# Substitutions in a minibinder against a phage connector protein

The target is the phage gp6-like head-tail connector protein from Bacillota.

Target sequence: MNNEEKKEKLKELVQNNEEISIDKYYSTLEEIGDYESNYKDYMTTAPINVDIELSRLSNSDYELCTALLTMLLREDYFSNGSFEERYSNGQIMPVIERMIELLY

Starting binder sequence: MKSFKEKFFEAAERVMEAASGATLNQRSQVQWGLVDVAEAGGIDPYEDAESEDPEIANAAAAYQKLIDWLEENGFVEDVIEAVEEAKEEVEQ

Modelled complex:
Amino acid sequence: MNNEEKKEKLKELVQNNEEISIDKYYSTLEEIGDYESNYKDYMTTAPINVDIELSRLSNSDYELCTALLTMLLREDYFSNGSFEERYSNGQIMPVIERMIELLY
Amino acid sequence: MKSFKEKFFEAAERVMEAASGATLNQRSQVQWGLVDVAEAGGIDPYEDAESEDPEIANAAAAYQKLIDWLEENGFVEDVIEAVEEAKEEVEQ
């Protein structure tokens, strides 16, 4: 999938004004081929400190963003509801917006 | 029969639910600490459910002790301490 096609898929996530669906985020990442199963290799904290890792976003490349988003999705697997809470806290959309910015 | 991975995370979930007033950051700290403990023991907490590998079986014994600790703790700070202690035991 080329960068323009990826941007269109990611923009669908930003433009959705209904309740968020973590399944939509998983399926979008898998469809564009950017689900990063090795996300832990990109992290600088152990155990992962989500706030510290997300502070890296402003200087990130695309691959770090995919790792950060994958990390946030995996957090919800073991702490059900955390992804929605982070969305409500404004921690999810900046990652998506950075990814779109980097695909220009 | 439940796998070690399933028992491990069920115990952690029960402790987090019993810990009154746990914040998102406290839950996140426990969850990521538990992932570190599992990985230090050579277990992928997302994929290992059924292993006949002796090294994984030995790690499961250490995690059973952690499960017992998590079930006995009712406060997030106590849970965080127990996770750190278990990580040290697994790494030995």

All structures and binding effects described here are predicted by computation, not measured.

1. Q: Is the binder substitution Glu39Arg something I'd regret ordering, going by the predictions?
A: Probably; predicted binding is worse than for the parent, meaning the best design so far, here the starting one. Glu39, on binder helix 2, forms a salt bridge with target Lys40. With arginine there, no reliable complex is modelled, plausibly because like charges now face each other. The parent stays.

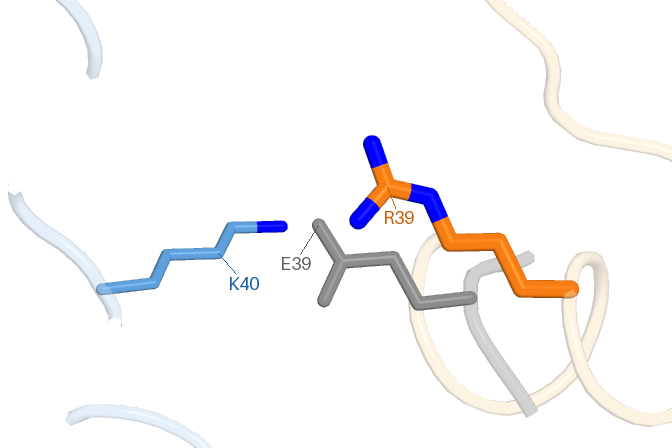
Glu39Arg beside target Lys40, with the old side chain in gray, the new one in orange and the target in blue. Dashes in these pictures mark polar contacts in a single prediction; the description keeps to bonds found in a majority of the models.

2. Q: Are Asn25Asp, Asp36Arg and Glu39Arg tolerated together without loss of predicted affinity?
A: No, predicted affinity falls sharply. On the parent's helix 2, Asn25 only grazes target Asp51 and Arg86, while Asp36 and Glu39 both pair with target Lys40. The variant has no dependable placement. Reversing the charges around that lysine is a likely cause, though Asn25Asp may contribute.

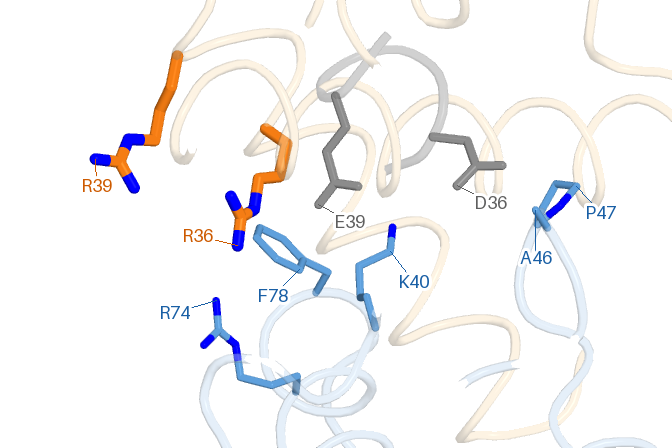
Asp36Arg and Glu39Arg, overlaid on the parent's pose, with target Lys40, Ala46, Pro47, Arg74 and Phe78.

3. Q: Is modelled binding diminished in the variant with Ser28Asn, Gln31Lys and Glu39Asp?
A: Yes, it is predicted to be greatly diminished. Along binder helix 2, Ser28 hydrogen-bonds to target Glu75 and Arg86, Gln31 rests on target Phe78, and Glu39 pairs with target Lys40. Added bulk, a new charge and a shorter reach could each disturb these contacts, but the variant's position is uncertain and the effects cannot be separated.

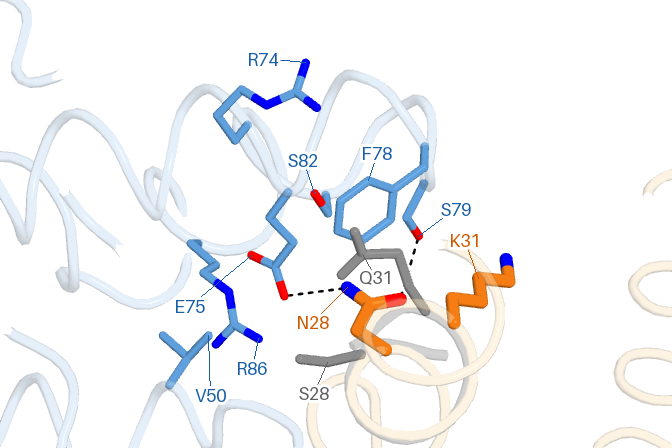
Ser28Asn and Gln31Lys among target residues including Glu75, Phe78 and Arg86.

4. Q: Does combining Leu24Ile, Trp32Tyr and Glu39Arg do anything to predicted binding at all?
A: Yes, it greatly weakens computed binding. On the parent's helix 2, Leu24 lies against target Ser82, Glu85 and Arg86. Binder Trp32 nestles among target Tyr39, Ile48, Met71 and Glu75, hydrogen-bonding to the last. No convincing complex emerges for the variant. Glu39Arg is unfavorable alone, and reshaping the hydrophobic side chains may add to the damage.

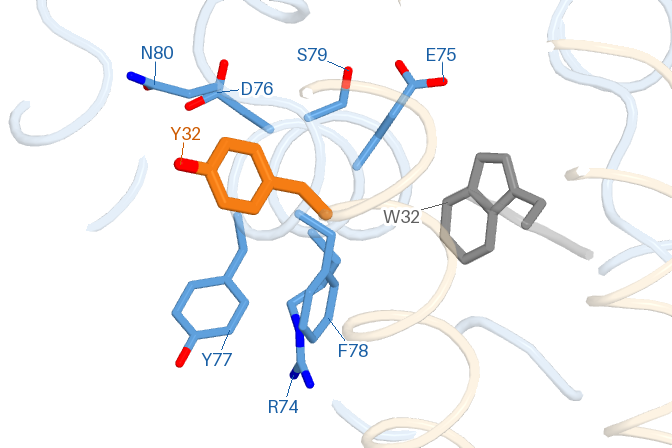
Trp32Tyr, overlaid on the parent's pose, with the target stretch from Arg74 to Asn80.

5. Q: Does Trp32Lys weaken the modelled interaction between binder and target?
A: Yes, the predicted interaction is far weaker. The binder loses the ring that sits against target Tyr39, Ile48, Met71 and Glu75, and can no longer be placed reliably. Lysine could in principle pair with that glutamate, but a slim, charged chain is probably a poor replacement for a broad aromatic surface.

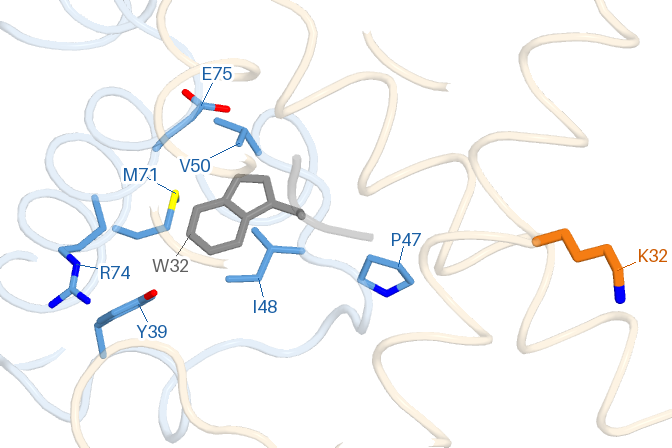
Trp32Lys, overlaid on the parent's pose, with target residues including Tyr39, Ile48, Met71 and Glu75.

6. Q: Is Lys87Tyr something I'd regret ordering, going by the predictions?
A: No, it improves predicted binding. Lys87, on binder helix 4, only brushes target Ala46 and Pro47, and the tyrosine makes no consistent contact, so the contacts do not explain the gain. This design becomes the parent.

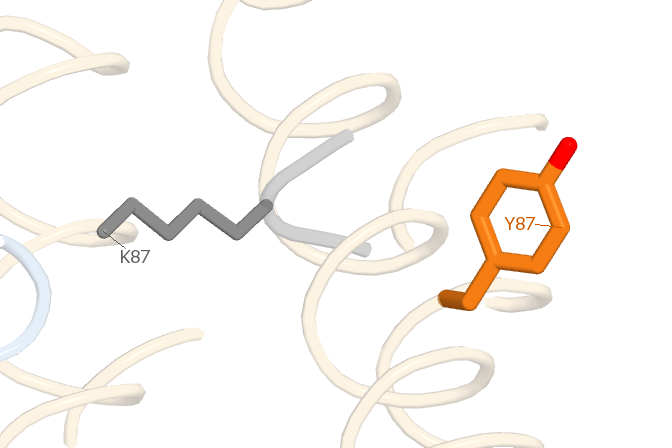
Lys87Tyr, with the old binder overlaid on the new pose and no target residue near enough to draw.

7. Q: Is Gln31Tyr tolerated without loss of predicted affinity?
A: No, computed affinity drops. Binder Gln31 lies against target Glu75, Phe78 and Ser79. Tyrosine leaves the serine and reaches target Arg74, hydrogen-bonding to its backbone. Binder Met16, Trp32 and Val35 gain contacts, but binder Tyr46 loses target Arg74 and Tyr77. The larger ring may rearrange its neighbors at a net cost.

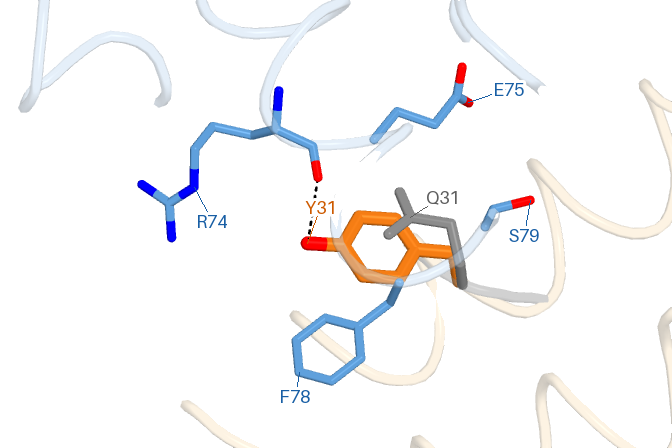
Gln31Tyr with target Arg74, Glu75, Phe78 and Ser79.

8. Q: Is modelled binding diminished in the Phe8Asp variant?
A: Yes, predicted binding is severely diminished. Phe8, on binder helix 1, leans on target Phe78, whereas the aspartate variant finds no trustworthy placement. A small, charged group is probably a poor partner for that nonpolar ring, and may also unsettle the binder's fold.

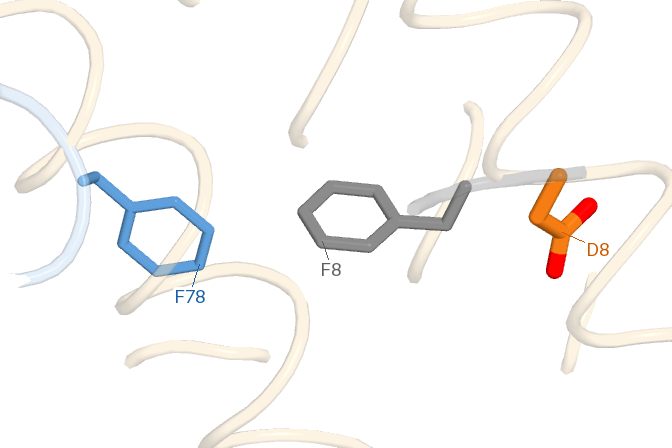
Phe8Asp, overlaid on the parent's pose, beside target Phe78.

9. Q: Does Asn25Tyr do anything to predicted binding at all?
A: Yes, it weakens modelled binding. In the current parent, Asn25 hydrogen-bonds to target Asp51, while tyrosine merely skims target Asn49 and Asp51. The design apparently gives up a well-placed polar contact without gaining useful packing.

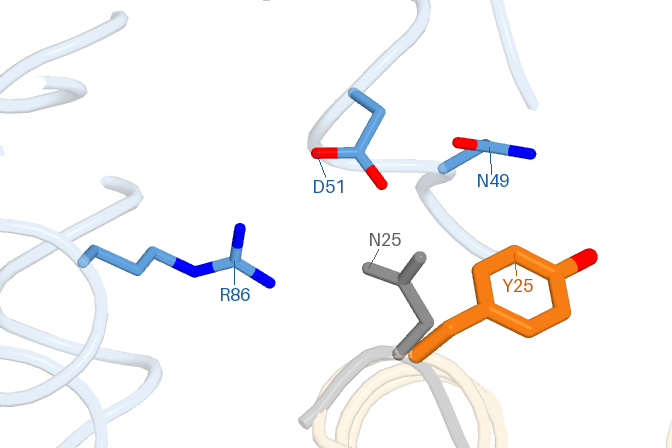
Asn25Tyr with target Asn49, Asp51 and Arg86.

10. Q: Do Phe9Ile, Ser28Arg and Gln31Leu together weaken the modelled interaction?
A: Yes, they are predicted to weaken it greatly. In the parent, Phe9 on helix 1 and Gln31 both touch target Phe78, and binder Ser28 bonds to target Glu75 and Arg86. The variant's docking is unresolved. Arginine may crowd the serine's site and repel target Arg86, but no substitution is isolated here.

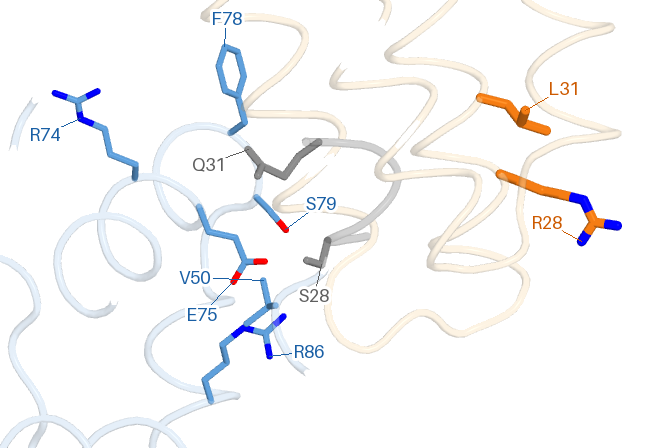
Ser28Arg and Gln31Leu, overlaid on the parent's pose, with target residues including Glu75, Phe78 and Arg86.

11. Q: Is Ala49Ser something I'd regret ordering, going by the predictions?
A: No, predicted binding improves. The position lies in a binder loop, and neither side chain keeps in touch with the target, so the contacts offer no explanation. Ala49Ser joins Lys87Tyr in the parent.

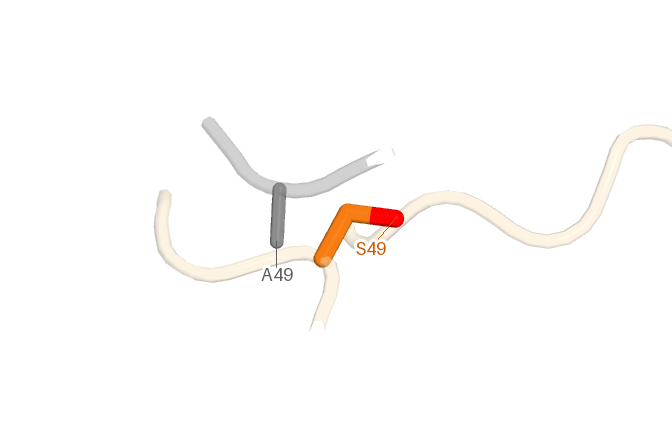
Ala49Ser, with no target residue near enough to draw.

12. Q: On this new parent, is Gln31Tyr tolerated without loss of predicted affinity?
A: No, the predicted loss is large. Tyrosine again trades target Ser79 for packing and a backbone hydrogen bond at target Arg74. Binder Asp36 gains target Pro47, but binder Phe8, Val35 and Pro45 all lose target Phe78. Thinner packing around that ring plausibly outweighs the new bond.

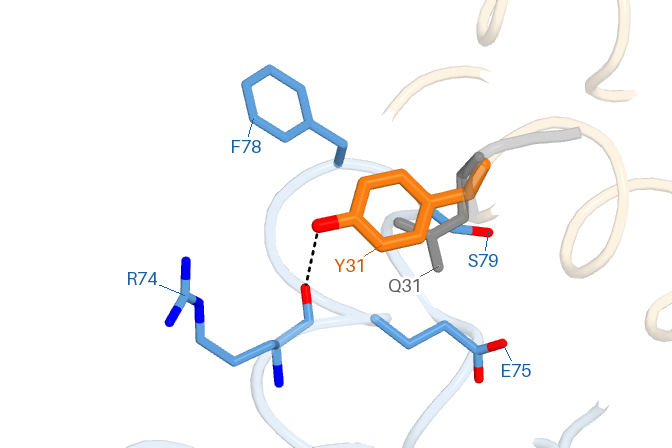
Gln31Tyr beside target Arg74, Glu75, Phe78 and Ser79.

13. Q: Is modelled binding diminished in the variant with Gln31Tyr, Glu55Asn and Trp69Phe?
A: No, predicted binding is about the same. Binder Tyr31 bonds to the backbone of target Arg74 and this time keeps target Ser79. Binder positions 55 (loop) and 69 (helix 3) have no lasting target contact before or after. Target Phe78 gains binder Leu34 but loses binder Pro45 and Tyr46, and binder Leu24 leaves target Ser82. What offsets the tyrosine's earlier cost is unclear, and the parent stays.

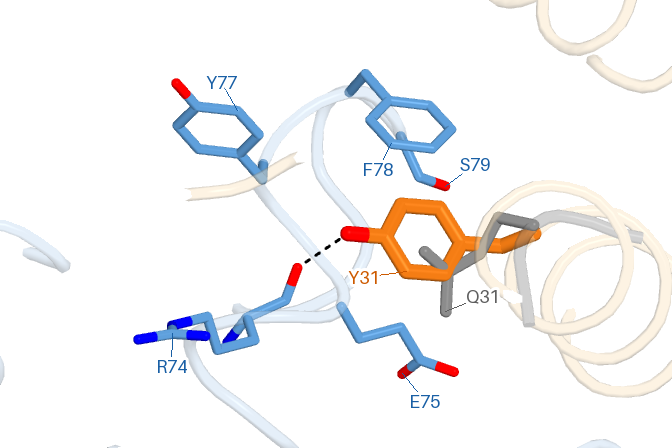
Gln31Tyr with target Arg74, Glu75, Tyr77, Phe78 and Ser79.

14. Q: Does Ser28Lys do anything to predicted binding at all?
A: Yes, computed binding becomes far weaker. The serine that bonds to target Glu75 and Arg86 is gone, and no reliable complex is modelled. Since the designs carrying asparagine or arginine here also fare badly, this site probably needs a small side chain.

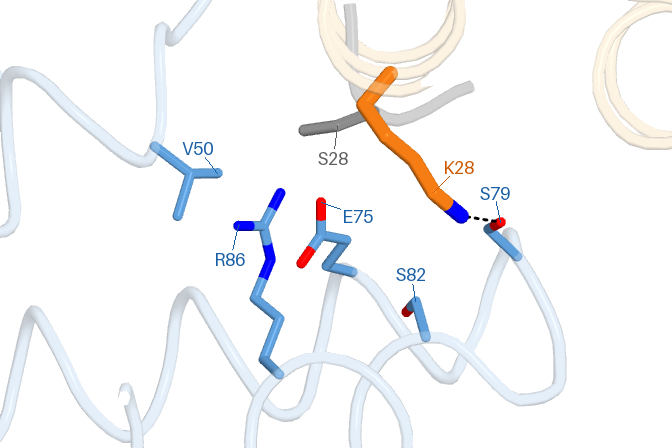
Ser28Lys with target Val50, Glu75, Ser79, Ser82 and Arg86.

15. Q: Does Glu39Gln weaken the modelled interaction between binder and target?
A: No, the predicted interaction is essentially unaffected. Glutamine gives up the salt bridge but still rests against target Lys40. This suggests that Glu39Arg suffers from its positive charge or bulk more than from the missing bridge. The parent keeps Glu39.

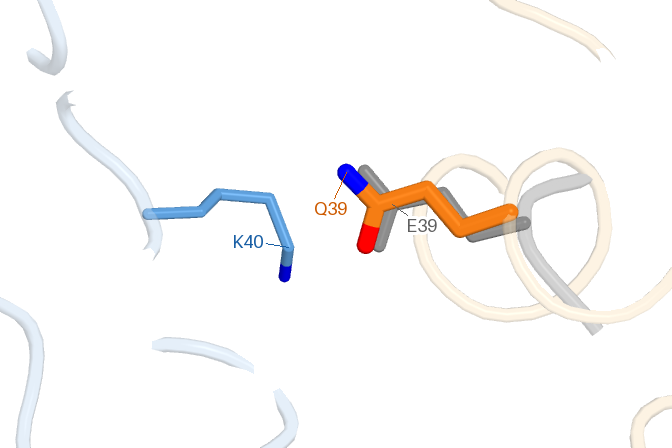
Glu39Gln beside target Lys40.

16. Q: Is Gln31Tyr with Ser51Asp and Val76Ser something I'd regret ordering, going by the predictions?
A: Probably; predicted binding gets worse. Binder Tyr31 again gains target Arg74 and loses target Ser79, while binder loop positions 51 and 76 make no regular target contact in either form. Binder Phe8 and Ala12 come off target Phe78, and binder Met16 off target Ser79. The tyrosine is a plausible cause, though it is not isolated here.

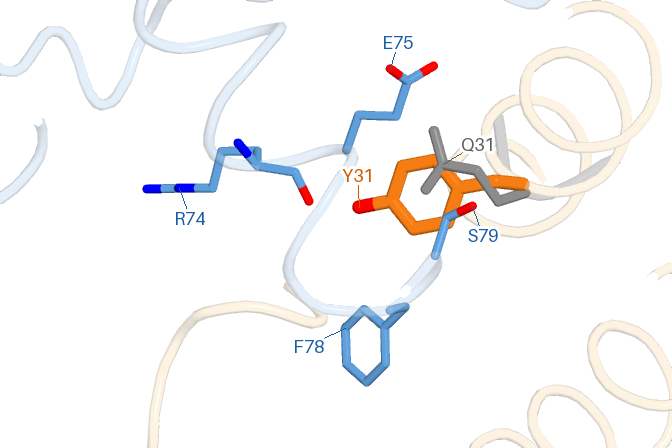
Gln31Tyr among target Arg74, Glu75, Phe78 and Ser79.

17. Q: Are Ala12Met, Ile43Leu and Val76Ser tolerated together without loss of predicted affinity?
A: Yes, and predicted affinity even improves. Met12, on binder helix 1, touches target Phe78 as alanine does, while binder loop positions 43 and 76 remain without steady contacts. Binder Trp32 gains target Pro47 and Arg74, and binder Ser28 settles against target Glu75 but loses its bond to target Arg86. Binder Phe8 and Gln31 lose target Phe78 and Glu75, respectively. Methionine may cover the aromatic ring better, but the credit belongs to the set, which is kept.

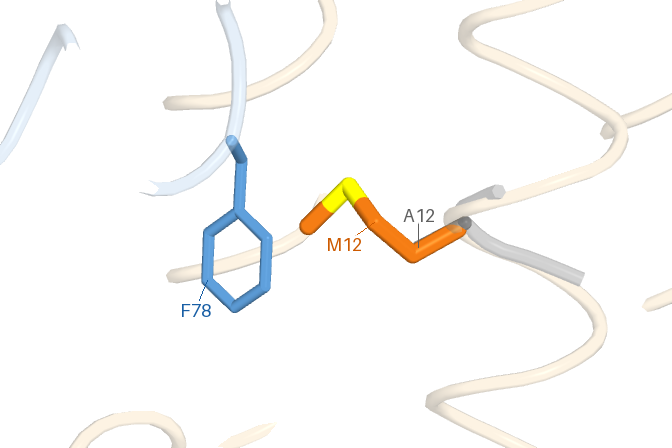
Ala12Met beside target Phe78.

Design 17 is the best overall, and is predicted to bind far better than the start, with a confidently modelled interface. It carries Ala12Met, Ile43Leu, Ala49Ser, Val76Ser and Lys87Tyr.

Final binder sequence: MKSFKEKFFEAMERVMEAASGATLNQRSQVQWGLVDVAEAGGLDPYEDSESEDPEIANAAAAYQKLIDWLEENGFSEDVIEAVEEAYEEVEQ

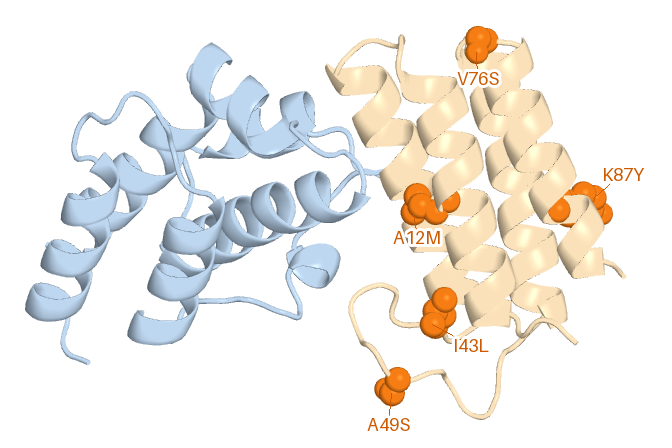
The final complex, with the target pale blue, the binder pale orange and the side chains that differ from the start as orange spheres.

For this target, the predictions favor an interface carried by binder helix 2. They favor a large aromatic Trp32 against target Tyr39, Ile48 and Met71, a small polar Ser28 at target Glu75, and a compact hydrogen-bonding Asn25 at target Asp51. Binder Asp36 and Glu39 pair with target Lys40, although neutral glutamine serves about as well at 39. Binder Leu24 packs beside target Glu85 and binder Arg27 forms a salt bridge with it, but neither is tested alone.

The predictions also favor mostly nonpolar packing around target Phe78, supplied by binder Phe9, Met12, Val35, Pro45 and Tyr46 together with Gln31. In the binder, they disfavor lysine at 28 or 32, arginine at 39, aspartate at 8, tyrosine at 25 and, in most backgrounds, tyrosine at 31 despite its added hydrogen bond. They favor Ser49 and Tyr87 too, for reasons the contacts do not reveal.